Scientist: The target is an antibiotic biosynthesis monooxygenase, or possibly one domain of it, and the binder is a nanobody.
Target: MNKPTQTAKPYYRIDSFLVPVAARTEFLARVHETHAVLRQQDGFRQDFIVEQHLDEAKLTIVTVAEWDNEDVVANARKQVQVLHAKNNFDPQQFFARLGIKAEMGNYRPVAE
Starting binder: EVQLVESGGGLVQAGGSLRLSCVASGIDISRLLLAWYRQPPGNERDWVATIMPDGTSYADSVKGRFTVSRDNAKNTLYLQMNSLEPEDTATYYCWDNFHDIWGQGTLVTVSS

A model of the two together, with the target as the first chain:
């Protein structure tokens, strides 16, 4: 049953990663760890983690996190930073070591 | 064509401040992982600071003294350098992780 009246428009975080195949397992372990934190935050709706193999050496991984609104994302980002600090984890060094290239964005639904 | 152009380097006395700029063209920096690196004379290129949409990180040697930021409307990355030391003397480069593109560099010389 469709809801004709929507709650507040959702807010999306969508990241795209070019990942060497050799790095896939280690990269996805980190992604799942981060998304486990996201799933516990207020205002989290759902997430998707998807992949496309480009060739024998590289794949694309896209992550999507859907939130109630932009305001709740700030706290979620802080909690990921807490996780990173506790684990002594630096995303830049991690990406550099694994040869990962990243593009990260925030999106709103298309307006009618 | 994608380009990164650094500016703002120069000669400064120890304890002084400088602000470096990195102007991007041909790309939208708002979604990117961007970083500052530096190469002291006769030495290897060292990581200084990283900015992502979600946050920043710094090398231990510059924490508390340097601040990386960006102005998405001007498509420009900044490095505010305070409490400069002679050891900060280097050519400073900005780097775009996704496109693997470097700027030409800007020289900072800190005199005692």
């Amino acid at each position: 049953m469709n809801k004709p009246t929507q709650t507040a428009k959702p807010y999306y975080r969508i990241d795209s990663f070019l990942v060497p195949v050799a790095a896939r397992t280690e990269f996805l372990a980190r992604v799942h760890e981060t998304h486990a934190v996201l799933r516990q935050q207020d205002g989290f709706r759902q997430d998707f983690i998807v992949e496309q193999h480009l060739d024998e050496a590289k794949l694309t991984i896209v992550t999507v996190a859907e939130w109630d609104n932009e305001d709740v994302v700030a706290n979620a980002r802080k909690q990921v930073q807490v996780l990173h600090a506790k684990n002594n984890f630096d995303p830049q060094q991690f990406f550099a070591r694994l040869g990962i290239k990243a593009e990260m964005g925030n999106y709103r639904p298309v307006a009618e | 064509e994608v380009q990164l152009v650094e500016s703002g380097g120069g000669l400064v006395q120890a304890g002084g401040s400088l602000r470096l700029s990195c102007v991007a063209s041909g790309i939208d920096i708002s979604r990117l992982l961007l970083a500052w690196y530096r190469q002291p004379p006769g030495n290897e290129r060292d990581w200084v600071a990283t900015i992502m949409p979600d946050g920043t990180s710094y090398a231990d040697s510059v924490k508390g003294r340097f601040t990386v930021s960006r102005d998405n409307a001007k498509n420009t990355l900044y490095l505010q350098m305070n409490s400069l030391e002679p050891e900060d003397t280097a050519t400073y480069y900005c780097w775009d992780n996704f496109h693997d593109i470097w700027g030409q560099g800007t020289l900072v010389t800190v005199s005692s």
Numbering runs sequentially along each chain, without an antibody scheme. Where is the site?

Colleague: It spans the target's strand from Lys101 to Tyr107, neighboring strand residues such as Arg13, and helical stretches around Arg77 and Gln92. All structures and binding outcomes here are computed predictions, not measurements.

Scientist: In the binder's CDR2, Asp54 forms a salt bridge with target Arg13, rests against Arg77 and makes a backbone hydrogen bond to Gln81. After Asp54Asn, is binding more or less avid?

Colleague: Less avid, the prediction says, with no reliable pose. Asparagine has a similar shape, so the missing negative charge probably matters.

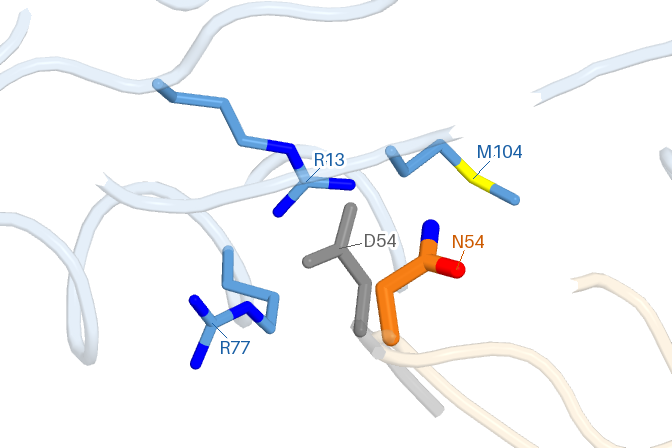
Asp54Asn near target Arg13, Arg77 and Met104, with the old side chain gray, the new orange and target residues blue. Each close-up shows one of several predicted models, with close polar atoms joined by dashes; the text counts only contacts that most of the models share.

Scientist: Phe98 in CDR3 lies against target Ala102 and Glu103. Would skipping Phe98Tyr mean missing a better binder?

Colleague: No, predicted binding falls sharply and the pose becomes uncertain. The added hydroxyl may be hard to accommodate.

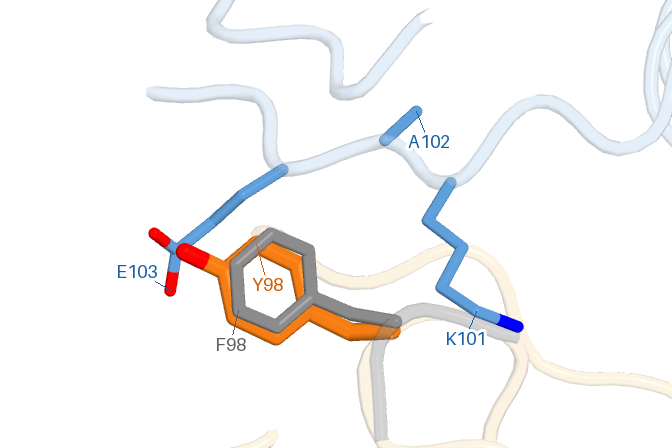
Phe98Tyr overlaid on the earlier pose, by target Lys101, Ala102 and Glu103.

Scientist: Suppose we combine Asp54Gly and Phe98Ala, at those same contacts. An upgrade?

Colleague: A large predicted downgrade, without a dependable pose. Both a charge and a ring disappear, so either could be responsible.

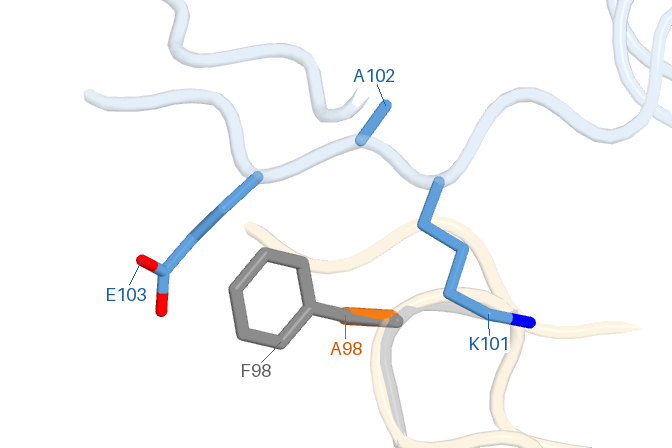
Phe98Ala overlaid on the earlier pose, by target Lys101, Ala102 and Glu103.

Scientist: Arg31 in CDR1 lies along target Met104 and Gly105, hydrogen-bonding backbone to backbone with Met104. Binder Asp100 grazes target Lys101. Do Arg31Lys and Asp100Leu together weaken or strengthen the grip?

Colleague: They weaken it greatly in the model, leaving no trustworthy pose. This variant can't separate their effects.

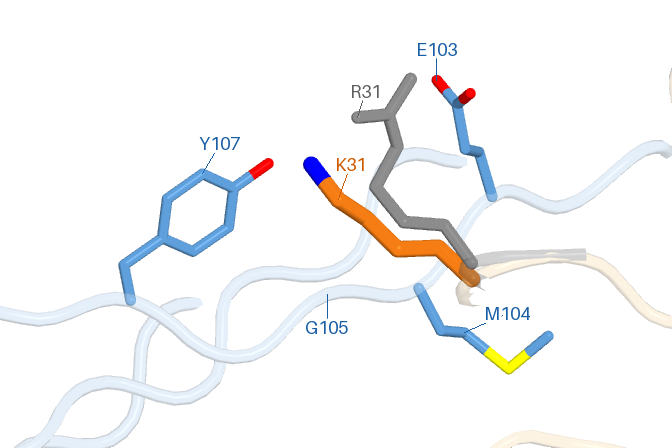
Arg31Lys overlaid on the earlier pose, by target Glu103, Met104, Gly105 and Tyr107.

Scientist: Met52 in CDR2 nestles against target Pro91 and Met104. Is Met52Tyr stronger or weaker than the working design?

Colleague: Predicted weaker, with its placement unresolved. A rigid ring may fit between those nonpolar residues less well than flexible methionine.

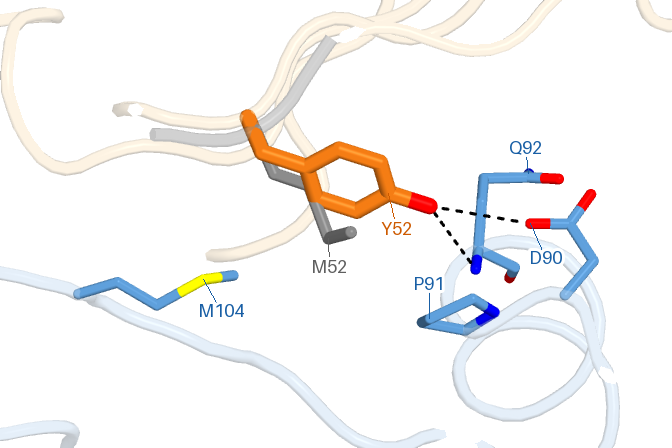
Met52Tyr near target Asp90, Pro91, Gln92 and Met104.

Scientist: Leu32 in CDR1 leans on target Glu103. If Leu32Val were the only difference, would binding stay the same?

Colleague: Yes, about the same computationally. Valine only brushes target Ala102, Glu103 and Met104. Binder Asp100 gains contact with Lys101, while binder Met52 loses Met104 and Ser57 loses its hydrogen bond to Asp90. Leucine's packing seems to add little, and we keep the starting design.

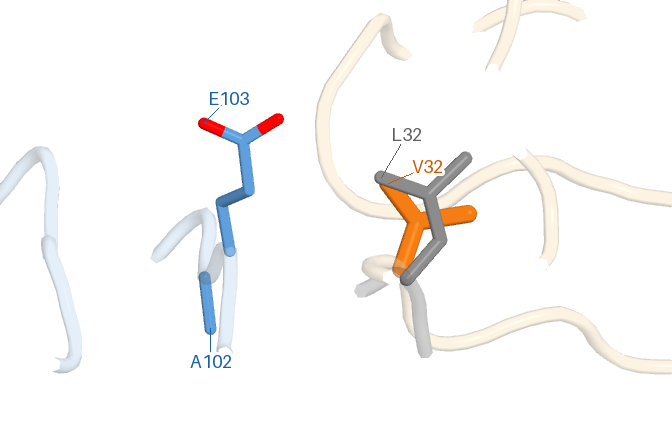
Leu32Val beside target Ala102 and Glu103.

Scientist: Gly55 in CDR2 skims target Gln81, and Phe98 sits on Ala102 and Glu103. With Gly55Glu and Phe98Leu, is binding more or less avid?

Colleague: More avid by prediction, so both enter the working design. Glu55 hydrogen-bonds to target His84, and Leu98 keeps contact with Glu103. Binder Asn97 adds a backbone hydrogen bond to Lys101, while Leu32 leaves Glu103. Reaching the histidine plausibly helps, but neither swap is isolated.

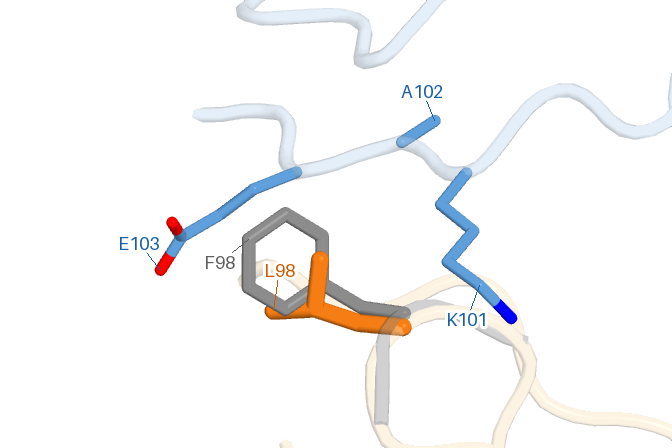
Phe98Leu near target Lys101, Ala102 and Glu103.

Scientist: Besides that bond, Asn97 in CDR3 hydrogen-bonds to the backbone of target Ile100 and Ala102. Would passing over Asn97Ser cost us a better binder?

Colleague: No, modelled binding drops steeply, with no convincing pose. Asparagine's amide can both donate and accept hydrogen bonds along a strand edge, and serine probably can't span the same partners.

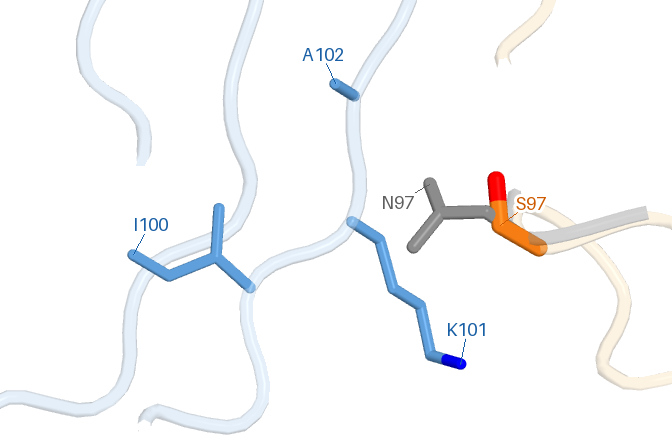
Asn97Ser overlaid on the earlier pose, by target Ile100, Lys101 and Ala102.

Scientist: Leu98 rests on target Glu103. Would Leu98Ile be an upgrade?

Colleague: No, a predicted downgrade. Isoleucine only grazes target Lys101, Ala102 and Glu103, although binder Asn97 now presses against Lys101. Branching nearer the backbone may hinder close packing.

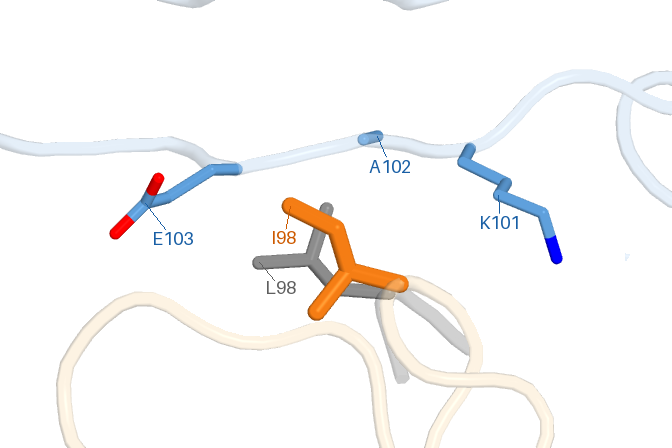
Leu98Ile near target Lys101, Ala102 and Glu103.

Scientist: Asp54 now forms salt bridges with both target Arg13 and Arg77, and Asn97 holds the target backbone. Do Asp54Phe and Asn97Asp loosen or tighten the grip?

Colleague: They loosen it considerably in the prediction, and no clear pose emerges. Phenylalanine can't form salt bridges and aspartate lacks the amide's donor, so both are suspects.

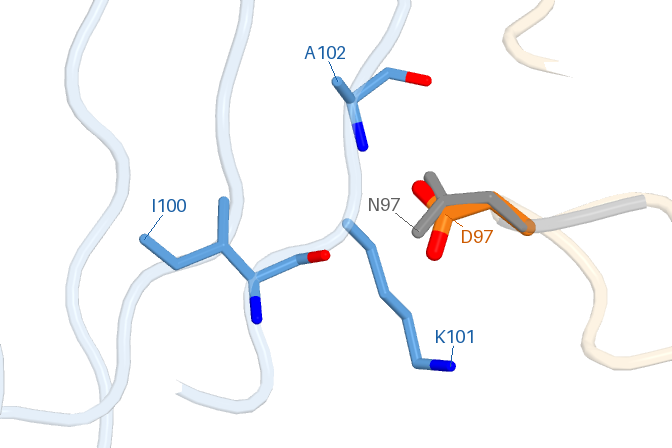
Asn97Asp overlaid on the earlier pose, by target Ile100, Lys101 and Ala102.

Scientist: Take Asn97Arg with Leu98Asn, changing that backbone partner and the contact with target Glu103. Stronger or weaker?

Colleague: Much weaker as modelled, with no settled pose. Arginine may be too long for the backbone bonds, or asparagine too polar at 98.

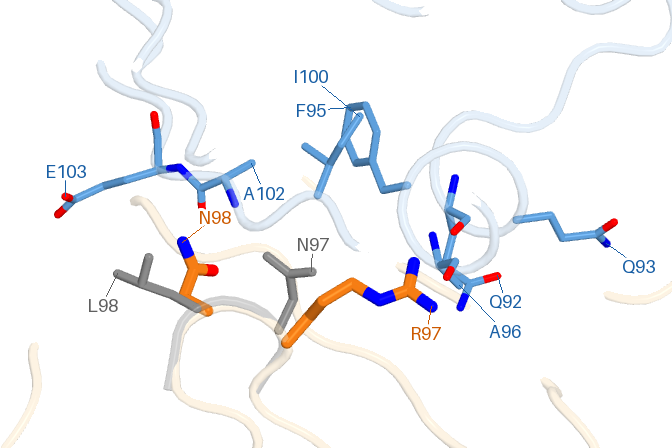
Asn97Arg and Leu98Asn overlaid on the earlier pose, by target Gln92, Phe95, Ile100, Ala102 and Glu103.

Scientist: In the working design, Arg31 also forms a salt bridge with target Glu103 and a hydrogen bond to Tyr107. With Arg31Lys alone, would binding stay the same?

Colleague: No, it is predicted to plunge, and the pose is unreliable. Lysine keeps the charge, so arginine's reach and broad, flat hydrogen-bonding tip probably matter.

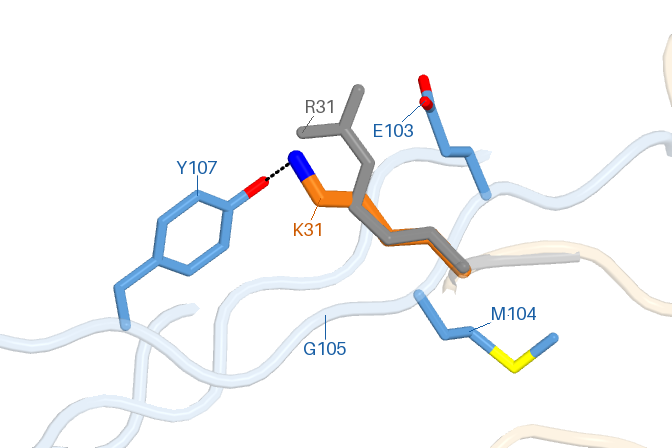
Arg31Lys near target Glu103, Met104, Gly105 and Tyr107.

Scientist: Back to Leu98, lying on target Glu103. Is binding more or less avid after Leu98Trp?

Colleague: More avid in the model, and it joins the working design. Tryptophan covers target Ser16, Phe17, Leu18, Lys101, Ala102 and Glu103. Binder Leu32 regains Glu103, Asn97 trades its Lys101 hydrogen bond for packing, and Tyr37 loses its bond to Gln92. The double ring probably helps by spanning neighboring strands. Size alone isn't the rule, given tyrosine's result.

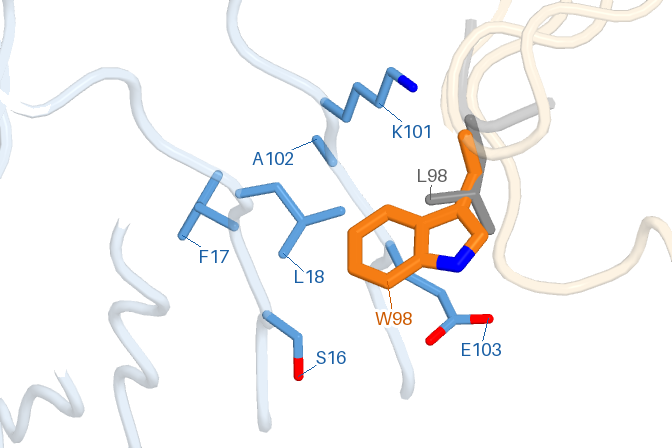
Leu98Trp among target Ser16, Phe17, Leu18, Lys101, Ala102 and Glu103.

Scientist: Arg31 pairs with target Glu103 and Met104, and Asn97 with the Ile100 and Ala102 backbone. Would omitting Arg31Ser plus Asn97Asp mean missing a better binder?

Colleague: No, expected binding is far poorer, with no credible pose. Both swaps remove groups that bond to the target, and their shares are unknown.

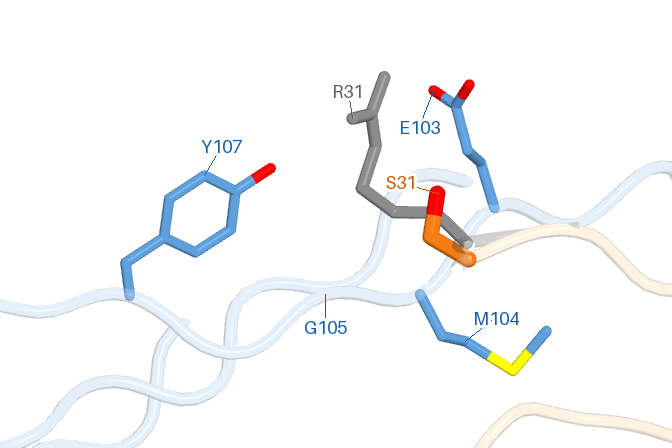
Arg31Ser overlaid on the earlier pose, by target Glu103, Met104, Gly105 and Tyr107.

Scientist: Met52 touches target Pro91 and Met104, and Trp98 covers its broad patch. Suppose we use Met52Asn and Trp98Tyr. An upgrade?

Colleague: A major predicted downgrade, with the pose in doubt. Both swaps shrink a nonpolar surface, which may undermine packing.

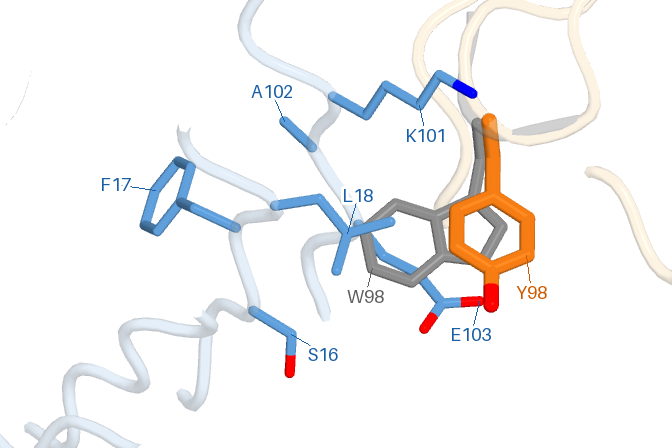
Trp98Tyr overlaid on the earlier pose, by target Ser16, Phe17, Leu18, Lys101, Ala102 and Glu103.

Scientist: With Asp54 on the two target arginines and Trp98 across the strands, do Asp54Gln and Trp98Leu weaken or strengthen the grip?

Colleague: They weaken the computed grip severely, and no firm pose remains. Leucine already trailed tryptophan, and losing the salt bridges likely adds to the cost.

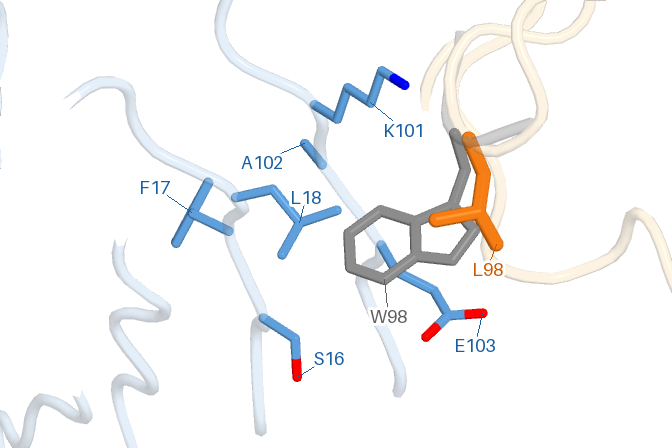
Trp98Leu overlaid on the earlier pose, by target Ser16, Phe17, Leu18, Lys101, Ala102 and Glu103.

Scientist: Leu32 meets target Glu103, while Thr50 in CDR2 touches and hydrogen-bonds to Gln92. Is Leu32Tyr with Thr50Ala stronger or weaker?

Colleague: Predicted stronger, so both enter the working design. Tyr32 lies against target Glu103 and hydrogen-bonds to it, while Ala50 still touches Gln92 without the bond. Binder Leu33 and Met52 gain contact with Gln92, and Trp47 with Gln93, though Arg31 loses packing against Met104 and Gly105, and Trp98 against Phe17. The new bond or a closer fit to the helix could explain the gain.

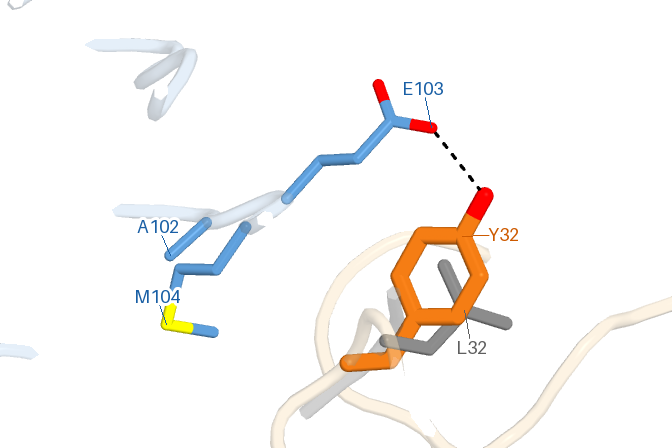
Leu32Tyr near target Ala102, Glu103 and Met104.

Scientist: Leu33 in CDR1 sits against target Gln92 and Phe95, and Ala50 against Gln92. With Leu33Thr and Ala50Tyr, would binding stay the same?

Colleague: No, it falls a long way in the prediction, with no dependable pose. Threonine may cover the phenylalanine poorly, or tyrosine may crowd the helix.

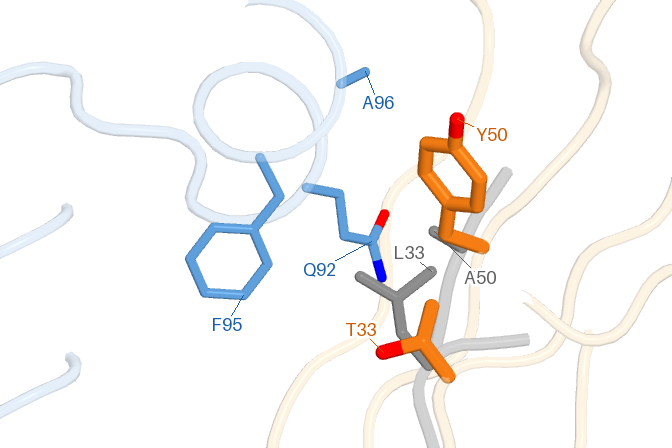
Leu33Thr and Ala50Tyr overlaid on the earlier pose, by target Gln92, Phe95 and Ala96.

Scientist: Which design is best overall?

Colleague: The one carrying Leu32Tyr, Thr50Ala, Gly55Glu and Phe98Trp. It is predicted to bind far better than the start, with a confidently modelled interface.
Final binder: EVQLVESGGGLVQAGGSLRLSCVASGIDISRYLLAWYRQPPGNERDWVAAIMPDETSYADSVKGRFTVSRDNAKNTLYLQMNSLEPEDTATYYCWDNWHDIWGQGTLVTVSS

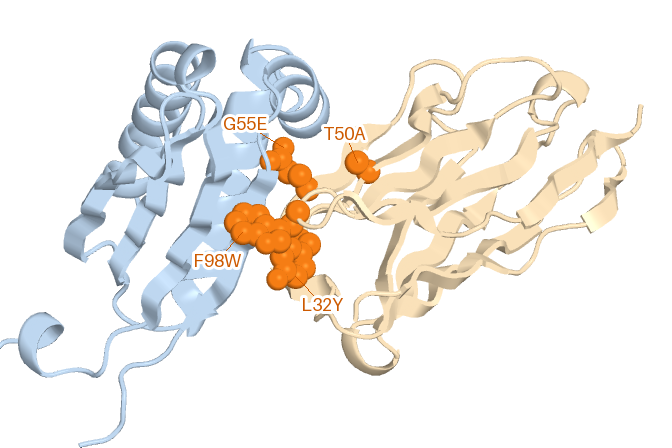
The final complex, with the target pale blue, the binder pale orange and side chains differing from the start as orange spheres.

Scientist: So what does this target want?

Colleague: Along the target's strands, the predictions favor binder Arg31 for Glu103 and Tyr107, Asn97's amide for the Ile100 and Ala102 backbone, and Trp98 spread from Leu18 to Glu103. They also favor negatively charged Asp54 for target Arg13 and Arg77, and flexible, nonpolar Met52 for Pro91 and Met104.

Binder Tyr32, Ala50 and Glu55 are favored too, and Leu33 looks worth keeping, though that evidence comes only from paired swaps. The predictions argue against neutralizing position 54, putting tyrosine at 52, or assuming that similar residues will do: lysine at 31, serine at 97, and tyrosine or isoleucine at 98 all lower modelled binding.